Minibinder design against a Streptomyces peptidoglycan binding-like domain-containing protein

The binder covers a target surface where two helices and their neighbouring loops present leucines and an aromatic ring among serines and charged side chains. The binder, a 63-residue miniprotein, meets it with helix 2, helix 3 and the loop between them. All structures and binding effects here come from computation, not measurement.

Target: MNMRRHLALASATAVLGGGLAIAPAASAGAVTAPADAPAKEYSCSKIWYSGTALTVRGHTGKRVIEVQCLLKLSQQTGKFWKNHGYKVDGIFGPNTERAVKYHQSKAHILVDGKVGKQTWKTLRTYKY

Starting binder: MSEIEFLIEFLRENGYEELAKFVSEKYRKDGMSLYKLLQFVKEEDKEIYRAFMRELRKFRRRR

The predicted pose of the binder on its target:
């Protein structure tokens, strides 16, 4: 095992360090294009759900679409949603859970990533 | 007249009956705020959203 070669390889990021001079924060070229967009996004003006059923990680369907739309169409949470490239796909995955937690934090309610009655109310009424 | 009622009437008067119904139902059934209702309007039609925002600014300045 050659520990020094691994360390020199990491230190010899000088080849990659030329990339450091090229890649650092000012470099738009170091920013890879987003991965291919996920599957089609649902329209928030065509699908709606009226209710407060508990909506959590692993759920799918119209109530998940409604949660995602309310997150996307929020002010601060909507910017978070857009900046992370999240999509209204009707699948309550890690991305949706993360956005729900962000909303809950801004709304000063329990941050659990689960959409219960209190989170439904704040998603529908508060504009952050 | 509330601002939400103003929005609904504006949409009806401009021939957006289905959108007016959508907005009215979301307000009535879900208690949705004006801000959220406007975001749904904007998602459907940016032109009518912008037109309403111009009228809303006038509405808010009247005393």

Each mutant is built on and compared with the current lead, the best design so far, which at first is the starting binder.

Mutant 1. In silico, the affinity of K26L+Q39S declines sharply relative to the current lead. In the lead, K26 on helix 2 forms a salt bridge with target E66, and Q39 on helix 3 rests against target L73. Leucine cannot pair with an acid and serine has little reach, but the mutant has no reliable modelled pose, so the cause is uncertain.

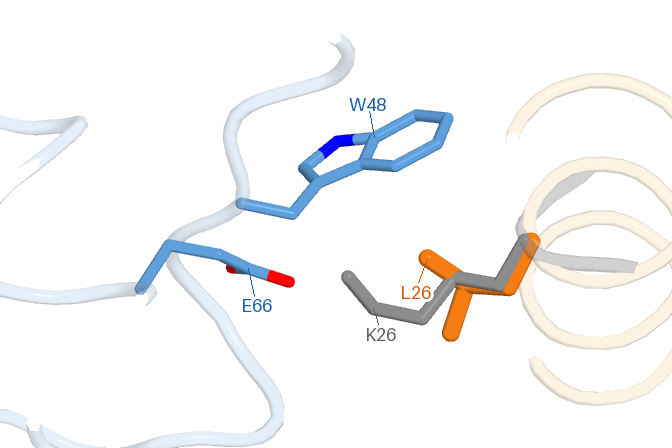
K26L near target W48 and E66, overlaid on the earlier pose, with the old side chain gray, the new one orange and target residues blue. Here and below, any dashes link polar atoms that lie close in one sampled model; the text follows the consensus of the predictions, so the two can differ.

Mutant 2. Of the current lead and K26V+D30Q, the lead is by far the better predicted binder. Valine gives up the charge pair with target E66. D30, also on helix 2, hydrogen-bonds to target S50 and forms a salt bridge with target R124, which neutral glutamine cannot do. No trustworthy pose emerges, and either substitution could be responsible.

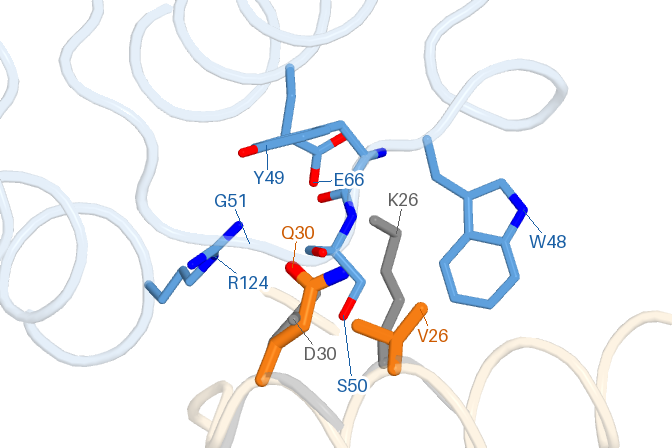
K26V+D30Q overlaid on the earlier pose, near target W48, S50, E66 and R124.

Mutant 3. Y35D+K36S, in helix 3, is predicted to strongly disfavor binding. Y35 lies against target K127, while K36 hydrogen-bonds to target S74 and the backbone of target L123. Serine is probably too short to stand in for lysine, though the mutant's placement is too uncertain to check this.

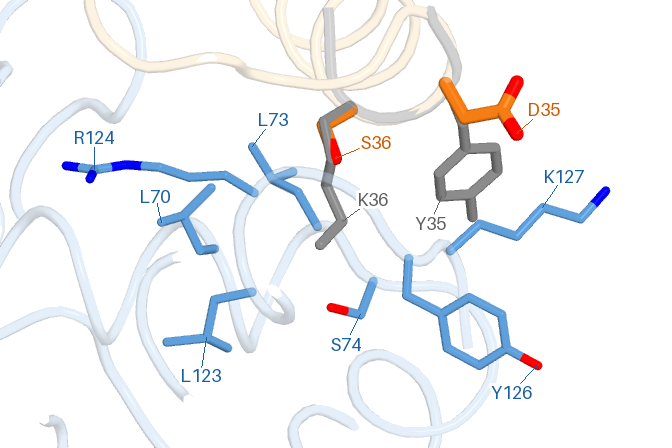
Y35D+K36S overlaid on the earlier pose, near target S74, L123 and K127.

Mutant 4. Given K36E+E43S, the mutant is expected to fall far short of the current lead, and its pose is again unresolved. Glutamate cannot donate lysine's hydrogen bonds and may be repelled by the target's backbone carbonyls. Further along helix 3, serine forfeits the salt bridge from E43 to target K72.

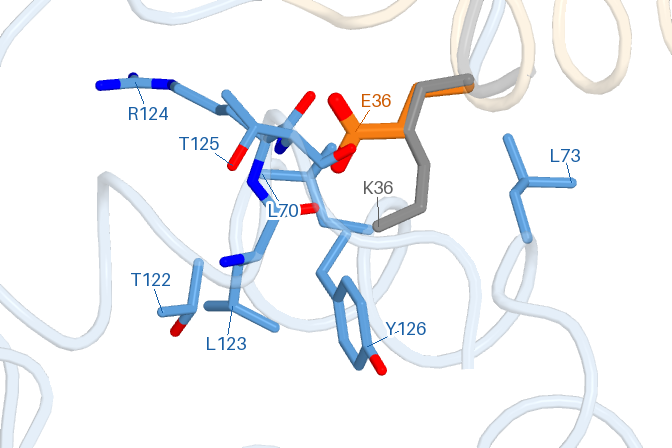
K36E overlaid on the earlier pose, near target L70, L73 and L123.

Mutant 5. With D30S, the binder likely ranks above the current lead. Serine keeps touching target S50 and R124 but loses the hydrogen bond and salt bridge to them. It also removes a negative charge close to target E66, and relief of that repulsion plausibly outweighs the losses. Binder K36 gains a hydrogen bond to the backbone of target L70. D30S is carried forward.

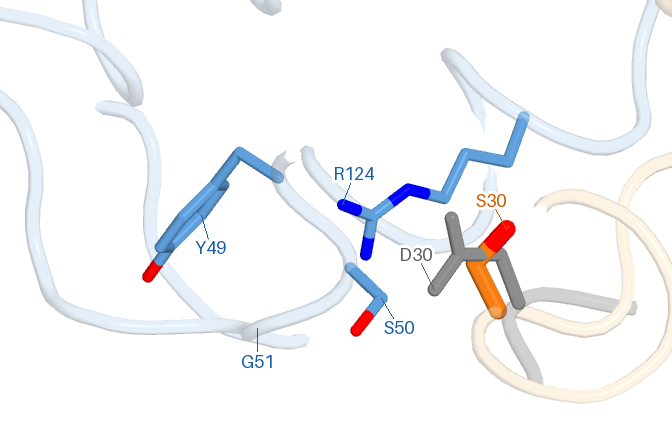
D30S beside target S50 and R124.

Mutant 6. Should the binder carry F22L+K36M+Q39M, its predicted affinity rises. M36 trades lysine's hydrogen bonds for close contact with target L70, L73 and S74; a flexible, nonpolar chain may suit these leucines better than a charge does. On helix 2, L22 retains the phenylalanine's contacts with target S45 and W48, while M39 only grazes target L73. The gain cannot be assigned to one substitution, and all three enter the current lead.

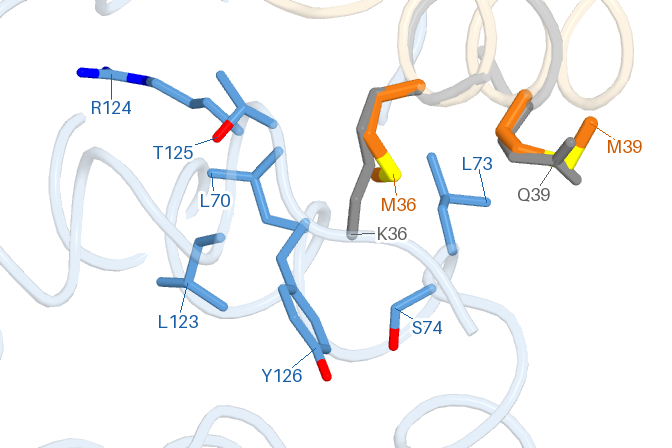
K36M+Q39M beside target L70, L73 and S74.

Mutant 7. The computed affinity of Y35S+E43D improves over the current lead. S35 gives up the tyrosine's contact with target K127 and just brushes target Y126. The shorter D43 stays against target L73 but loses the salt bridge to target K72. Binder M39 now settles onto target L73, which may help, but the contacts do not clearly explain the gain. Both substitutions are kept.

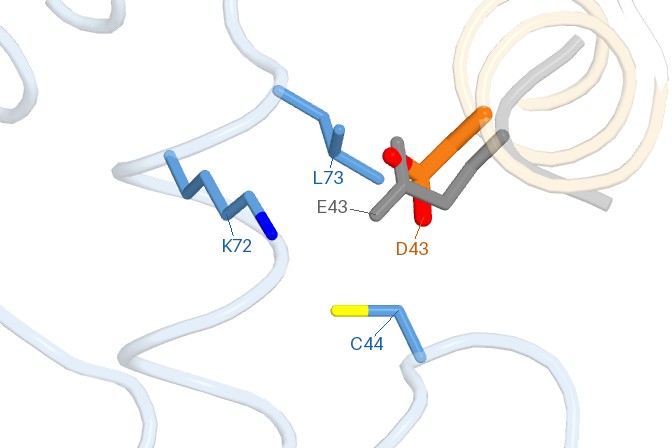
E43D beside target C44, K72 and L73.

Mutant 8. Between the current lead and E44Y, neither is clearly the better predicted binder. On helix 3, tyrosine keeps the glutamate's contact with target S45 but not its hydrogen bond, and binder M39 picks up target Q75. That hydrogen bond appears dispensable. The lead is unchanged.

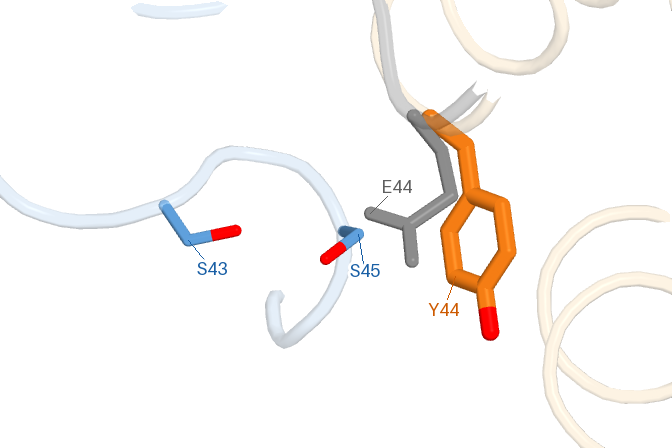
E44Y beside target S43 and S45.

Mutant 9. D43P strongly disfavors binding in the prediction. Where aspartate sits against target L73, proline hardly reaches it. Proline also lacks the backbone NH used in helical hydrogen bonding, so it may distort this part of helix 3.

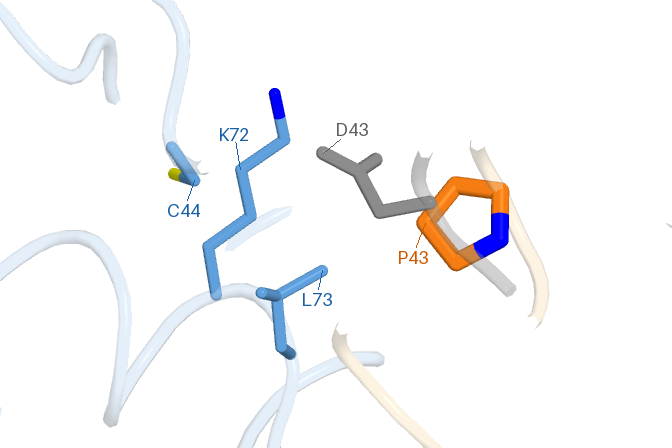
D43P beside target C44, K72 and L73.

Mutant 10. L22F+M39D+E44D is expected to fall short of the current lead. F22 and D44 keep their predecessors' contacts, with target S45 and W48 and with target S45 respectively. D39 adds a hydrogen bond to target Q75 but sets a charge against the nonpolar target L73. That mismatch is a possible cause, though it is not tested alone.

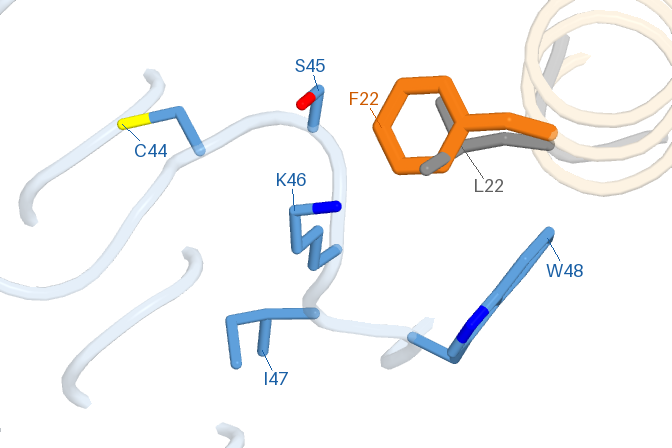
L22F beside target S45 and W48.

Mutant 11. With E25W+M32H, the binder likely ranks below the current lead. W25 on helix 2 keeps contact with target W48 and extends to target S50, and H32 in the loop lies against target R124 as methionine does. Binder S30 swaps its packing against target S50 for a hydrogen bond to that residue's backbone, and binder D43 pairs with target K72. These mostly added contacts do not explain the decline.

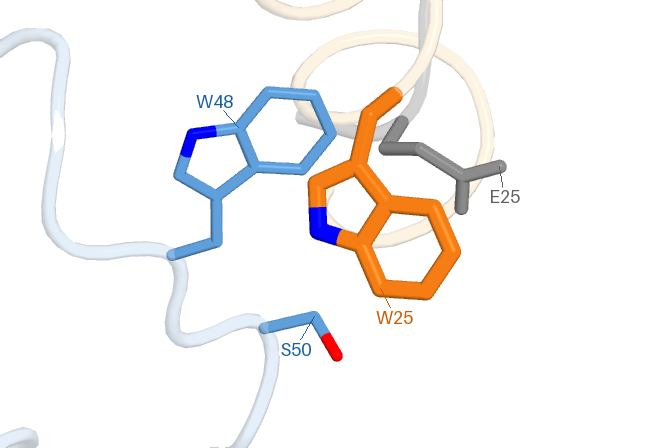
E25W beside target W48 and S50.

Mutant 12. Should the binder carry K29T+M36V, its affinity is predicted to fall steeply. Position 29 on helix 2 only skims the target with either side chain. V36 loses methionine's contacts with target L70, L73 and S74 and touches target R124 instead. The short, branched valine, which is also a poor helix former, is the likelier culprit.

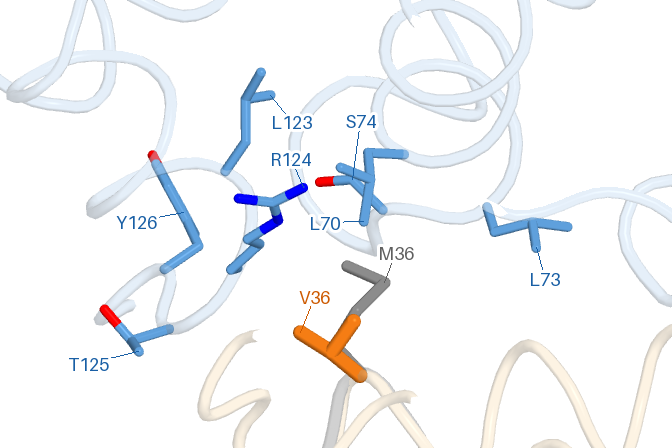
M36V among target L70, L73, S74 and R124.

Mutant 13. In silico, M32K lowers affinity greatly relative to the current lead, leaving no dependable pose. M32 lies against target R124, so lysine would probably bring two positive charges together. This single substitution shows how sensitive the loop position is.

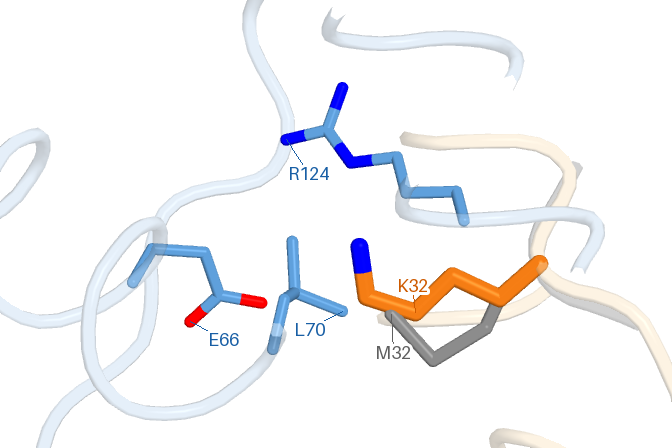
M32K overlaid on the earlier pose, near target E66, L70 and R124.

Mutant 14. Of the current lead and M36D+M39D, the lead is much the better predicted binder. Both methionines cover target L73, and M36 also covers target L70 and S74. The mutant cannot be placed with confidence, but two short carboxylates would be costly to bury against leucines.

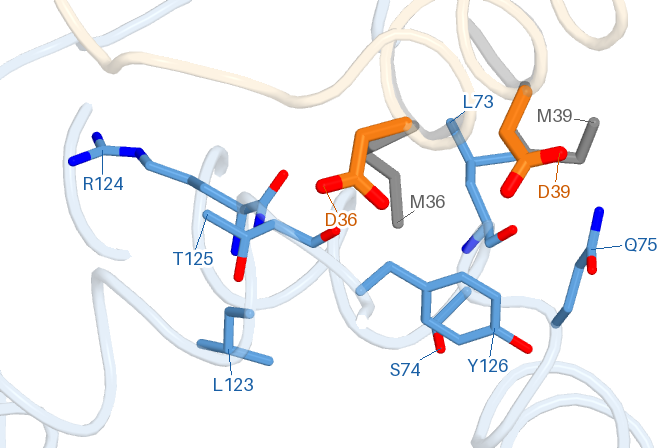
M36D+M39D overlaid on the earlier pose, near target L73, S74 and Q75.

Mutant 15. M32L is predicted to disfavor binding. Leucine still touches target R124, but binder S30 loses contact with target S50. Since histidine and lysine also accompany declines here, methionine's slender, flexible, uncharged chain may matter more than hydrophobicity alone.

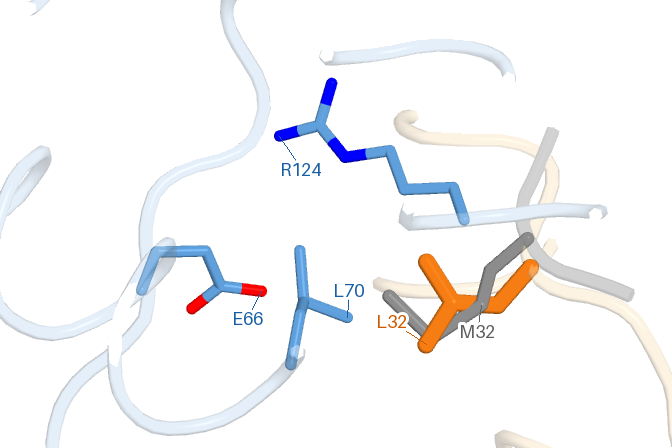
M32L near target E66, L70 and R124.

Mutant 16. Given K26A+D43Y, the mutant is expected to roughly equal the current lead. A26 loses the salt bridge to target E66 and touches target I47 instead of W48; binder L22 and E25 also leave target W48. Y43 hydrogen-bonds to the backbone of target C44 and lies against target C44, S45 and L73. Gains on helix 3 may offset losses on helix 2, so the salt bridge is not indispensable in this setting. The lead stays.

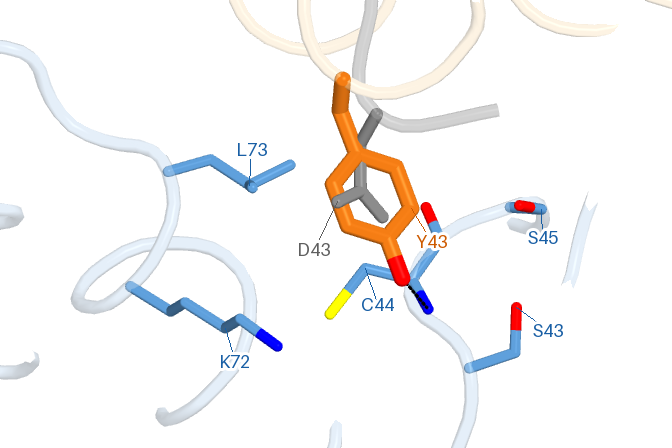
D43Y beside target C44, S45 and L73.

The best design overall is mutant 7, which carries F22L+D30S+Y35S+K36M+Q39M+E43D. It has a confidently modelled interface and is predicted to bind far better than the starting binder.

Final binder: MSEIEFLIEFLRENGYEELAKLVSEKYRKSGMSLSMLLMFVKDEDKEIYRAFMRELRKFRRRR

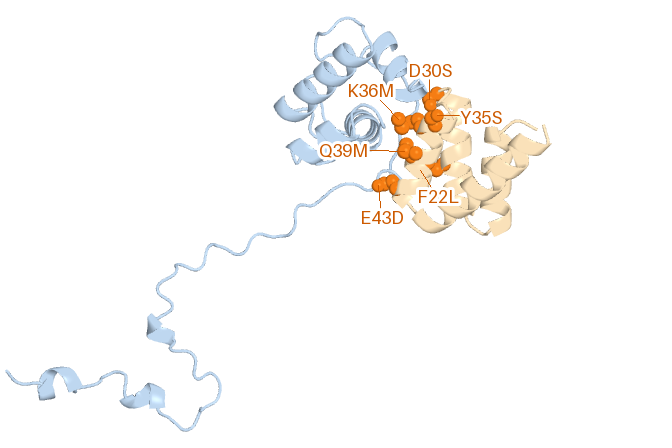
The final complex, with the target pale blue, the binder pale orange and side chains that differ from the start as orange spheres.

The predictions favor nonpolar cover over target L70 and L73, supplied by binder M36, M39 and F40. Position 36 does best with a long, uncharged chain: every mutant placing a short or acidic residue there fares far worse, although each has a second substitution. Aspartate at 39 likewise appears only in weaker predicted binders.

Beside target R124, the predictions favor methionine at binder position 32 over leucine and especially lysine, and a small neutral serine at 30 over an acid close to target E66. Binder S33, never varied, holds the backbone of target R124 through hydrogen bonds. On helix 2, L22, E25 and K26 cover target W48, and K26 pairs with target E66. Lysine is the safest choice at 26, since it is replaced without predicted loss only in K26A+D43Y.

The remaining positions look more tolerant. Serine serves at binder position 35, aspartate or tyrosine can fit at 43, and glutamate or tyrosine at 44. The predictions argue against proline at 43, acids facing the target's leucines, and positive charge at 32 next to target R124.